Scientist: The target is a macro domain-containing protein from Mukerjeevirus, possibly just one domain of it: MIVDYVNGDLVTMLHNAQYSKTSPMVMVHGCNCQKTMGAGIARQLANFCPAIENADNRMPTPILGTYSVYNCPQFTVINMYTQAKTSRNTRQVNYAAVGKGFMTVNDIWQGHIIYIPRIGAGLGLGNWEWIEAIINDATPDVDIVVVDFAKGIDPRL

The starting minibinder is: MTNDEKVEKISEILARLSLQIKDEELAAQIKGANMLILSLFLTYSEEGFRFSNLFSLMIKKAEDNPEAVESLKELRSVVFSD

Predicted complex (target, then binder):
Amino acid sequence: MIVDYVNGDLVTMLHNAQYSKTSPMVMVHGCNCQKTMGAGIARQLANFCPAIENADNRMPTPILGTYSVYNCPQFTVINMYTQAKTSRNTRQVNYAAVGKGFMTVNDIWQGHIIYIPRIGAGLGLGNWEWIEAIINDATPDVDIVVVDFAKGIDPRL
Amino acid sequence: MTNDEKVEKISEILARLSLQIKDEELAAQIKGANMLILSLFLTYSEEGFRFSNLFSLMIKKAEDNPEAVESLKELRSVVFSD
């Protein structure tokens, strides 16, 4: 379940994880099934580490509620398919896809701290209050930390 | 109760809720959450998906509507029944 809200920069946190000797950092972010990392945290991740975008690009047919993974010794980035397409004017986040995706995260990543942005609330136009309830119902066995953007801040330091 | 019987009962309660909630914004939020519950129940009811946070949020959102609160409690009872 969500156990904390912190101010920070997920890309800075991933950058710093490259120099850590501790447990690897794990994060989840929302993606669309059209495989575009054009804006928001997704664009920042692709700019930081193009291999994250390549993991998304290698998905032949993304399905809502599934994900692609970039994994290296220092960090794991989970590209969760939470919306079928993009739109600026309507809610695009699929709440059932969030629930399905996070149930799988709960089963696979037990014992990890999972870092997330407010998935589906920004460019997905979802209501975070409902998304939070879904994530908490899906993830009884993992600890999730929500990272609210604060440029260049690593809250783990 | 079988899962097919539960789905029929859930659908009946959801239809009743749509008539009980008059605030358009709240009605849209509760309808979205109920469609989510139905979708998750159909997909994951035997896999042990928990609905407790969703039901607590819905009941809190509808707290000024006693008729809707009772329908949501009935819905919760059907979803958690063995």

Where do they meet?

Colleague: The binder's second and third helices surround the target's Trp130, while the loop between them reaches Met103. The start of the third helix hydrogen-bonds to the target's Asp137. The binder has 82 residues, so higher numbers always belong to the target. Every structure and outcome here is a computed prediction, not a laboratory measurement.

Scientist: Taking the starting design as the baseline, would you expect Phe49Ile with Leu54Trp to help engagement?

Colleague: No, it should hinder it badly. Phe49 rests against Met103, Asp137 and Ala138, and Leu54 against Trp130 and Ile134. The variant has no reliable placement; tryptophan may be too bulky there.

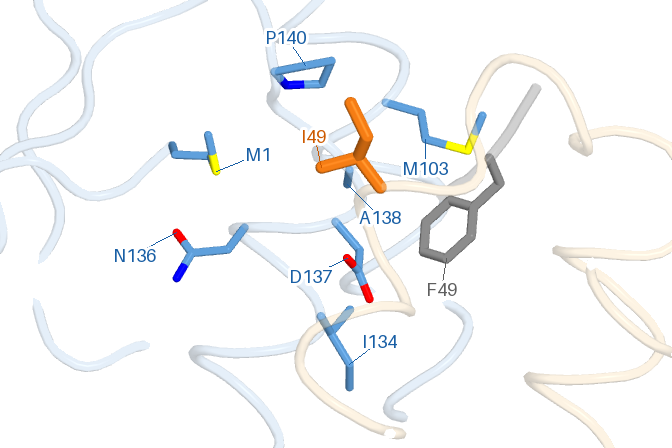
Phe49Ile overlaid on the baseline near Met103, Asp137 and Ala138, with the old side chain gray, the new orange and target residues blue. In every panel, a dashed line is a polar contact in that particular model; the text follows the consensus of the predictions, so the two can differ.

Scientist: Do Phe51Val and Leu57Ile strengthen or weaken the complex?

Colleague: They are predicted to weaken it greatly. Phe51 only grazes Asp137, but Leu57 lies against Glu129 and Trp130. The new arrangement is too uncertain to show which mutation matters.

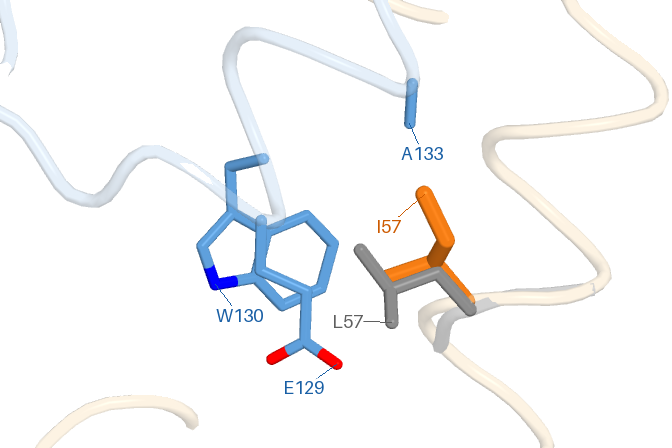
Leu57Ile overlaid on the baseline beside Glu129 and Trp130.

Scientist: Imagine the baseline with Glu47His, Leu54Lys and Leu57His. How would affinity compare?

Colleague: Predicted affinity is much lower, with no dependable binding position. Glu47 hardly reaches Met103, but both leucines cover Trp130, where polar replacements are probably costly to bury.

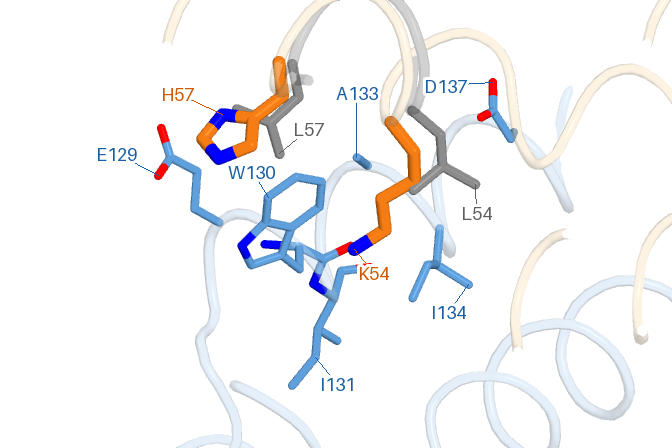
Leu54Lys and Leu57His overlaid on the baseline around Trp130 and Ile134.

Scientist: Is Ser39Thr with Leu57Tyr favourable or unfavourable?

Colleague: Strongly unfavourable in the prediction, which leaves the docking unresolved. Ser39 merely brushes Ala96, so I suspect tyrosine fits poorly where Leu57 meets Trp130.

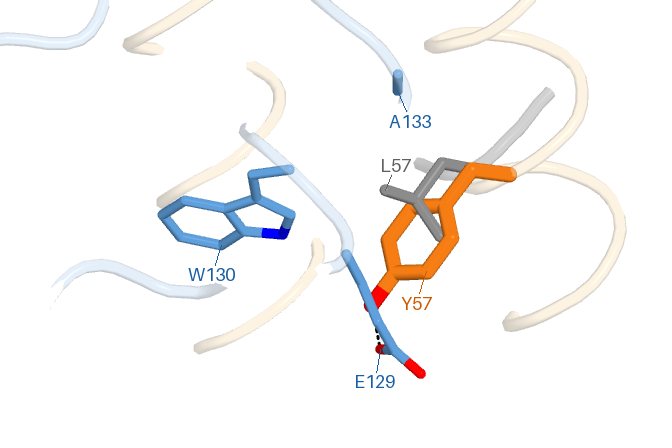
Leu57Tyr beside Glu129, Trp130 and Ala133.

Scientist: What do Phe51Tyr and Leu54Ile do to recognition?

Colleague: Predicted recognition suffers. Position 51 stays marginal. Ile54 keeps the backbone hydrogen bond to Asp137 and still meets Ile134, but leaves Trp130 for Ala133 and Asp137. Branching nearer the backbone may spoil its reach to the ring.

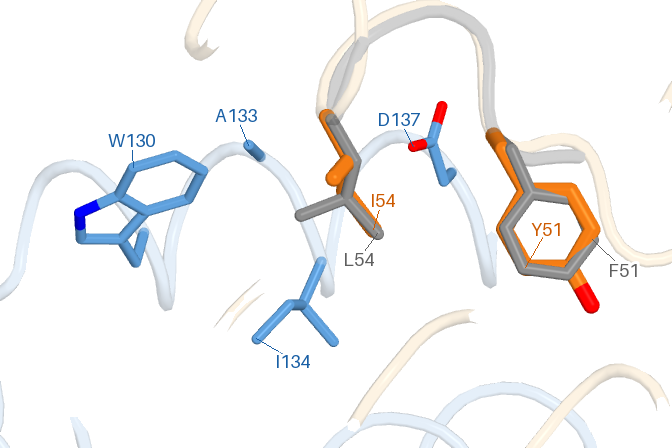
Leu54Ile and Phe51Tyr near Trp130, Ile134 and Asp137.

Scientist: Would Ser52Ile with Met58Phe help engagement?

Colleague: No, it should hinder it severely, and no trustworthy complex emerges. Ser52 bonds to Asp137 through its backbone, while Met58 touches Trp130. A rigid ring may fit worse than flexible methionine.

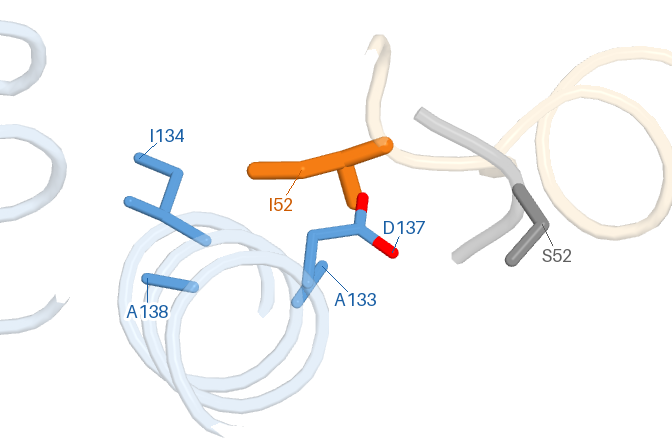
Ser52Ile overlaid on the baseline near Asp137.

Scientist: Do Leu36Asp, Ser52Lys and Asn53Arg strengthen or weaken the complex?

Colleague: They are predicted to strengthen it, so this becomes the baseline. The binder shifts. Position 36 trades nonpolar contact with Tyr95, Ala96 and Ile134 for a salt bridge to Arg91 and a hydrogen bond to Tyr95's backbone. Positions 52 and 53 keep their backbone bonds to Asp137, and Arg53 turns asparagine's hydrogen bond into a salt bridge. Charge pairing plausibly helps, though the three mutations share the credit.

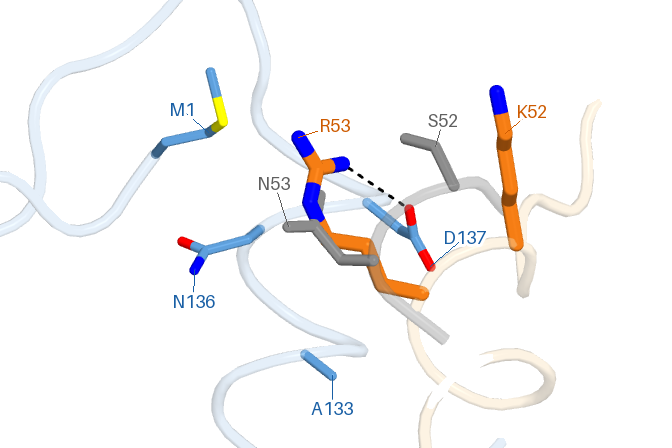
Asn53Arg and Ser52Lys beside Asn136 and Asp137.

Scientist: How would affinity compare with Ile37Lys, Phe49Val and Leu57Ala?

Colleague: It is expected to be far lower, with no settled placement. Ile37 only skims Ala96, but Phe49 now covers Lys100 and Met103, and Leu57 still covers Trp130. Shrinking both probably sacrifices nonpolar contact.

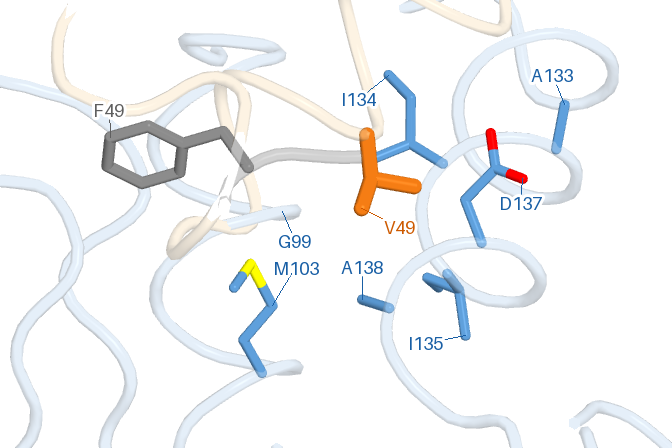
Phe49Val overlaid on the baseline near Met103 and Asp137.

Scientist: Is Gly32Pro with Ala33Leu favourable?

Colleague: It is computed to be very unfavourable. Pro32 touches Arg91 but loses glycine's backbone hydrogen bond to it, and proline can distort a helix. Leu33 abandons alanine's contacts with Tyr95 and Trp130, perhaps for lack of room.

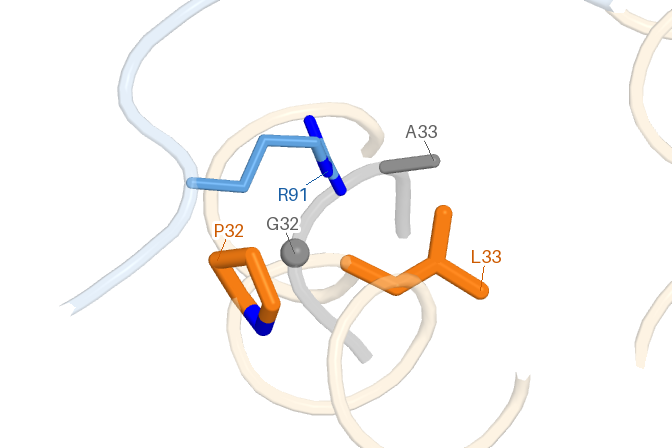
Ala33Leu and Gly32Pro near Arg91, with the old binder overlaid on the new pose.

Scientist: How do Gly32Tyr, Phe49Ile and Arg53Tyr affect recognition?

Colleague: It is predicted to suffer. Tyr32 touches Arg91 without the backbone bond, and Ile49 loses steady contact. Tyr53 reaches Ala96, Gly99 and Met103, but gives up the salt bridge and backbone bond to Asp137. The new contacts apparently cannot compensate.

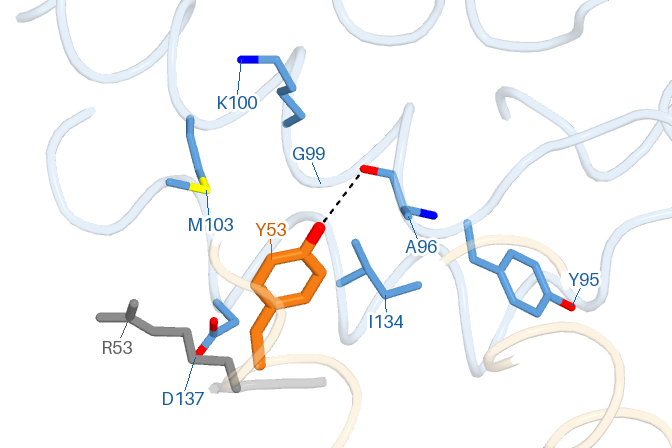
Arg53Tyr among Ala96, Met103 and Asp137, with the old binder overlaid on the new pose.

Scientist: Would Arg50Asn with Phe51Leu help engagement?

Colleague: No, it should hinder it. Arg50 rests on Asp137, whereas Asn50 bonds to its backbone. Phe51 touches Ala96, whereas Leu51 only brushes Ile134 and Asp137. Losing the ring or the positive charge could each contribute.

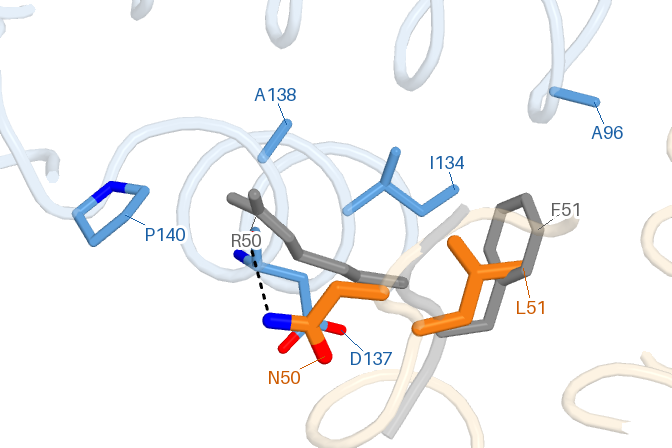
Arg50Asn and Phe51Leu near Ala96, Ile134 and Asp137.

Scientist: Do Ser39Gln, Tyr44Trp and Leu57Ile strengthen or weaken the complex?

Colleague: The modelled complex weakens sharply. Gln39 gains a hydrogen bond to Asn94, and Ile57 retains leucine's partners. Trp44 stays against Lys100 but loses tyrosine's bond to the backbone of the target's Leu64. These contacts don't readily explain so large a drop.

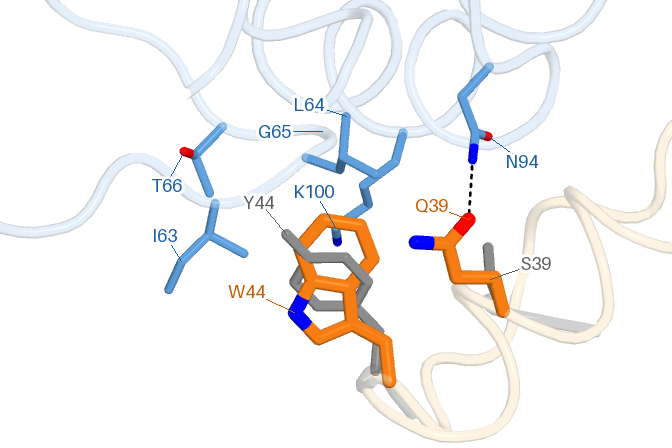
Tyr44Trp and Ser39Gln near the target's Leu64, Asn94 and Lys100.

Scientist: Imagine Gln29Asn with Asp36Leu. How would affinity compare?

Colleague: Predicted affinity is higher, and both mutations join the baseline. The binder shifts again. Position 29 stays against Trp130 but switches its hydrogen bonding from Asn127 to Arg91 and Tyr95. The restored Leu36 gives up the Arg91 salt bridge to cover Ala96, Gly99 and Ile134, a nonpolar patch suited to leucine. So the earlier gain may not have depended on Asp36.

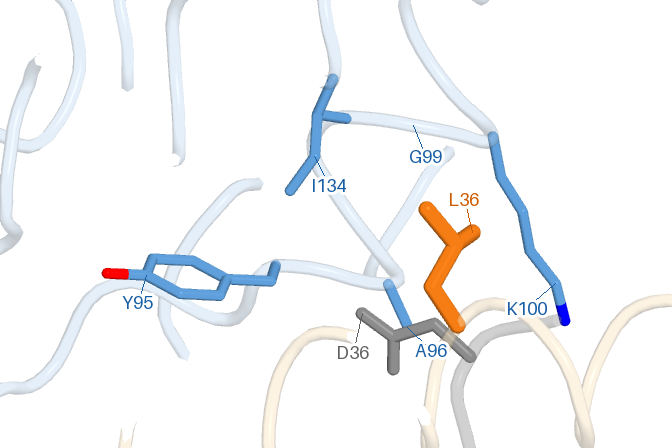
Asp36Leu near Ala96, Gly99 and Ile134, with the old binder overlaid on the new pose.

Scientist: Is Ala33Phe with Phe51Tyr favourable or unfavourable?

Colleague: Markedly unfavourable by prediction, with the binder's position uncertain. Ala33 sits against Trp130, where a ring may crowd it. Phe51 now nestles among Met103, Ile134, Asp137 and Ala138, where an added hydroxyl may be hard to accommodate.

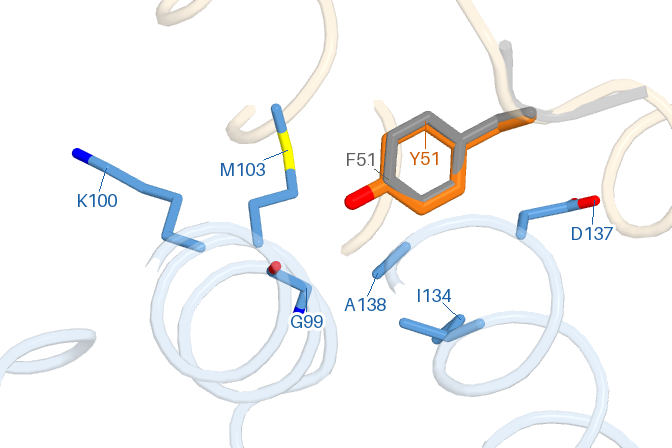
Phe51Tyr among Met103, Ile134, Asp137 and Ala138.

Scientist: What do Leu14Ile and Ala28Glu do to recognition?

Colleague: Predicted recognition improves, making this the baseline. Glu28 keeps alanine's backbone bond to Arg91 and adds a salt bridge. Neither residue at 14 steadily touches the target, so the charge pair is the likelier cause, though it isn't tested alone.

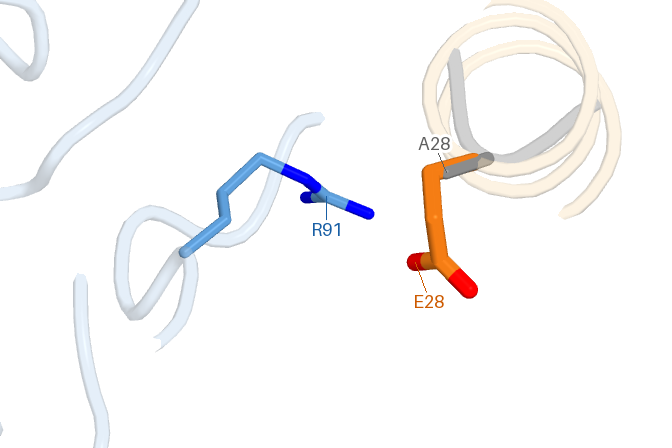
Ala28Glu beside Arg91.

Scientist: Would Asn29Tyr with Lys52His help engagement?

Colleague: No, it should hinder it considerably. His52 preserves the backbone bond to Asp137. Tyr29 still touches Trp130 but loses the hydrogen bond to Tyr95, and Glu28's backbone bond to Arg91 also goes. The larger ring may unseat this stretch of helix.

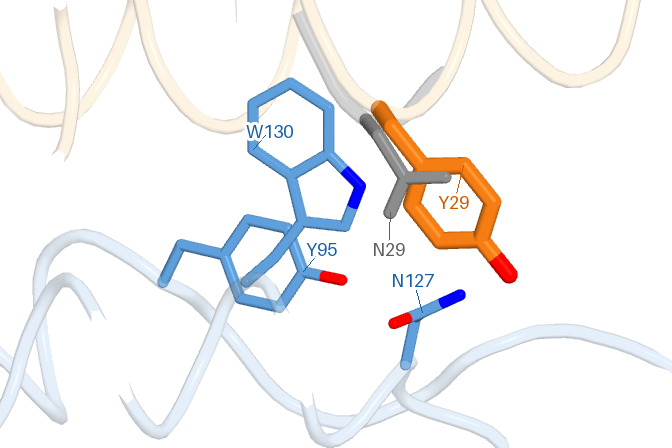
Asn29Tyr near Tyr95, Asn127 and Trp130.

Scientist: Do Thr43Asn, Ser45Glu and Leu57Ser strengthen or weaken the complex?

Colleague: They are expected to weaken it greatly, leaving no credible docking. Thr43 hydrogen-bonds to Lys100, while Ser45 scarcely meets Met103. Small, polar serine probably cannot replace Leu57 against Trp130.

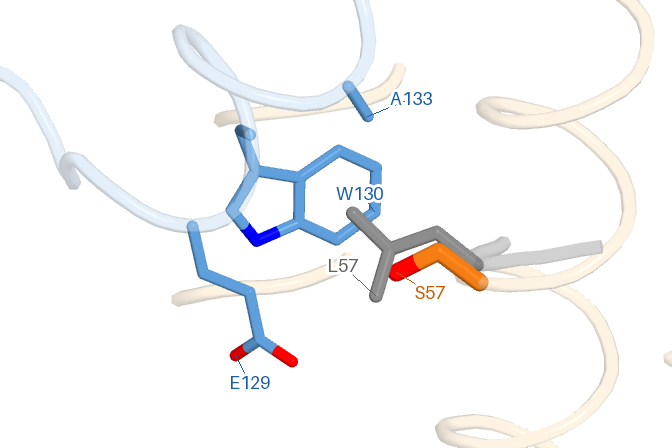
Leu57Ser overlaid on the baseline beside Glu129 and Trp130.

Scientist: How would affinity compare with Asn29Met and Thr43Tyr?

Colleague: It is predicted to be much lower, and the placement is unreliable. Methionine cannot reproduce Asn29's hydrogen bond to Tyr95, and tyrosine may be too long to preserve Thr43's bond to Lys100.

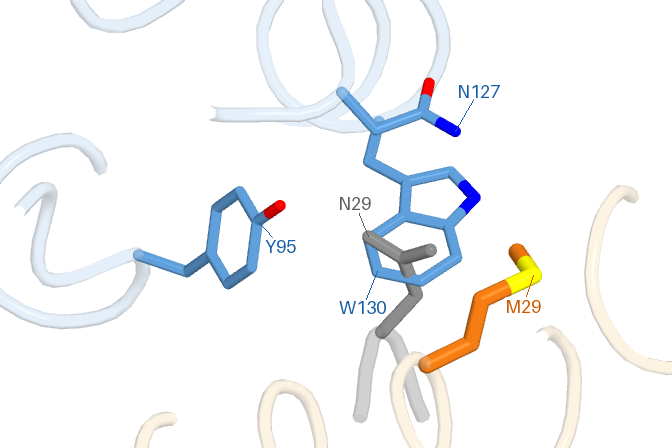
Asn29Met near Tyr95, Asn127 and Trp130.

Scientist: Are Asn29Leu, Ile30Val and Gly32Ala favourable?

Colleague: They are computed to be strongly unfavourable. Ala32 meets Tyr95 and Ala96 more fully than glycine, but Leu29 loses the Tyr95 hydrogen bond and the shorter Val30 loses Trp130. The binder's Leu26 and Ala33 leave that ring too, suggesting the helix sits less snugly.

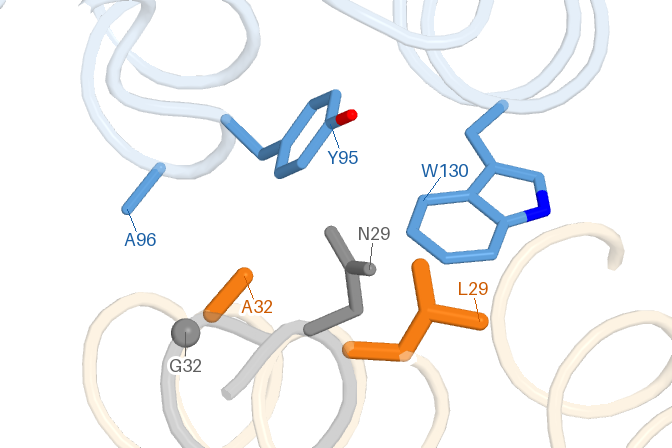
Asn29Leu and Gly32Ala near Tyr95, Ala96 and Trp130, with the old binder overlaid on the new pose.

Scientist: Which design comes out best?

Colleague: The baseline carrying Leu14Ile, Ala28Glu, Gln29Asn, Ser52Lys and Asn53Arg. It is predicted to bind far better than the start, with a confidently modelled interface: MTNDEKVEKISEIIARLSLQIKDEELAENIKGANMLILSLFLTYSEEGFRFKRLFSLMIKKAEDNPEAVESLKELRSVVFSD

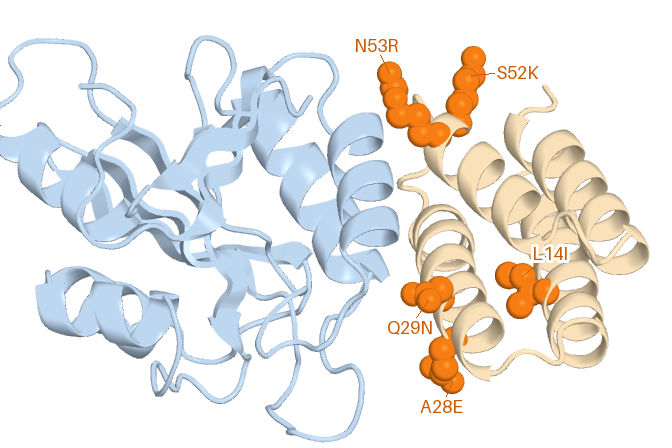
The final complex, with the target pale blue, the binder pale orange and side chains differing from the start as orange spheres.

Scientist: So what does this target want from a binder?

Colleague: The predictions favor a close nonpolar fit around Trp130, supplied by the binder's Leu26, Ile30, Ala33, Leu54, Leu57 and Met58. Leu36, Leu40 and Phe51 cover the adjoining surface around Gly99, Met103 and Ile134.

Around that core, they favor matched polar groups: Glu28 with Arg91, Asn29 with Tyr95, Thr43 with Lys100, Arg53 with Asp137 and Lys61 with Glu129. The backbone at 52 through 54 also grips Asp137, while Arg50 bonds to the backbone of Asp137 and Ala138.

They argue against replacing Leu54 or Leu57, even with isoleucine, enlarging Gly32 or Ala33, swapping out Phe49 or Phe51, or putting a bulky hydrophobic residue at 29. Every step combines mutations, so each of these preferences is an inference.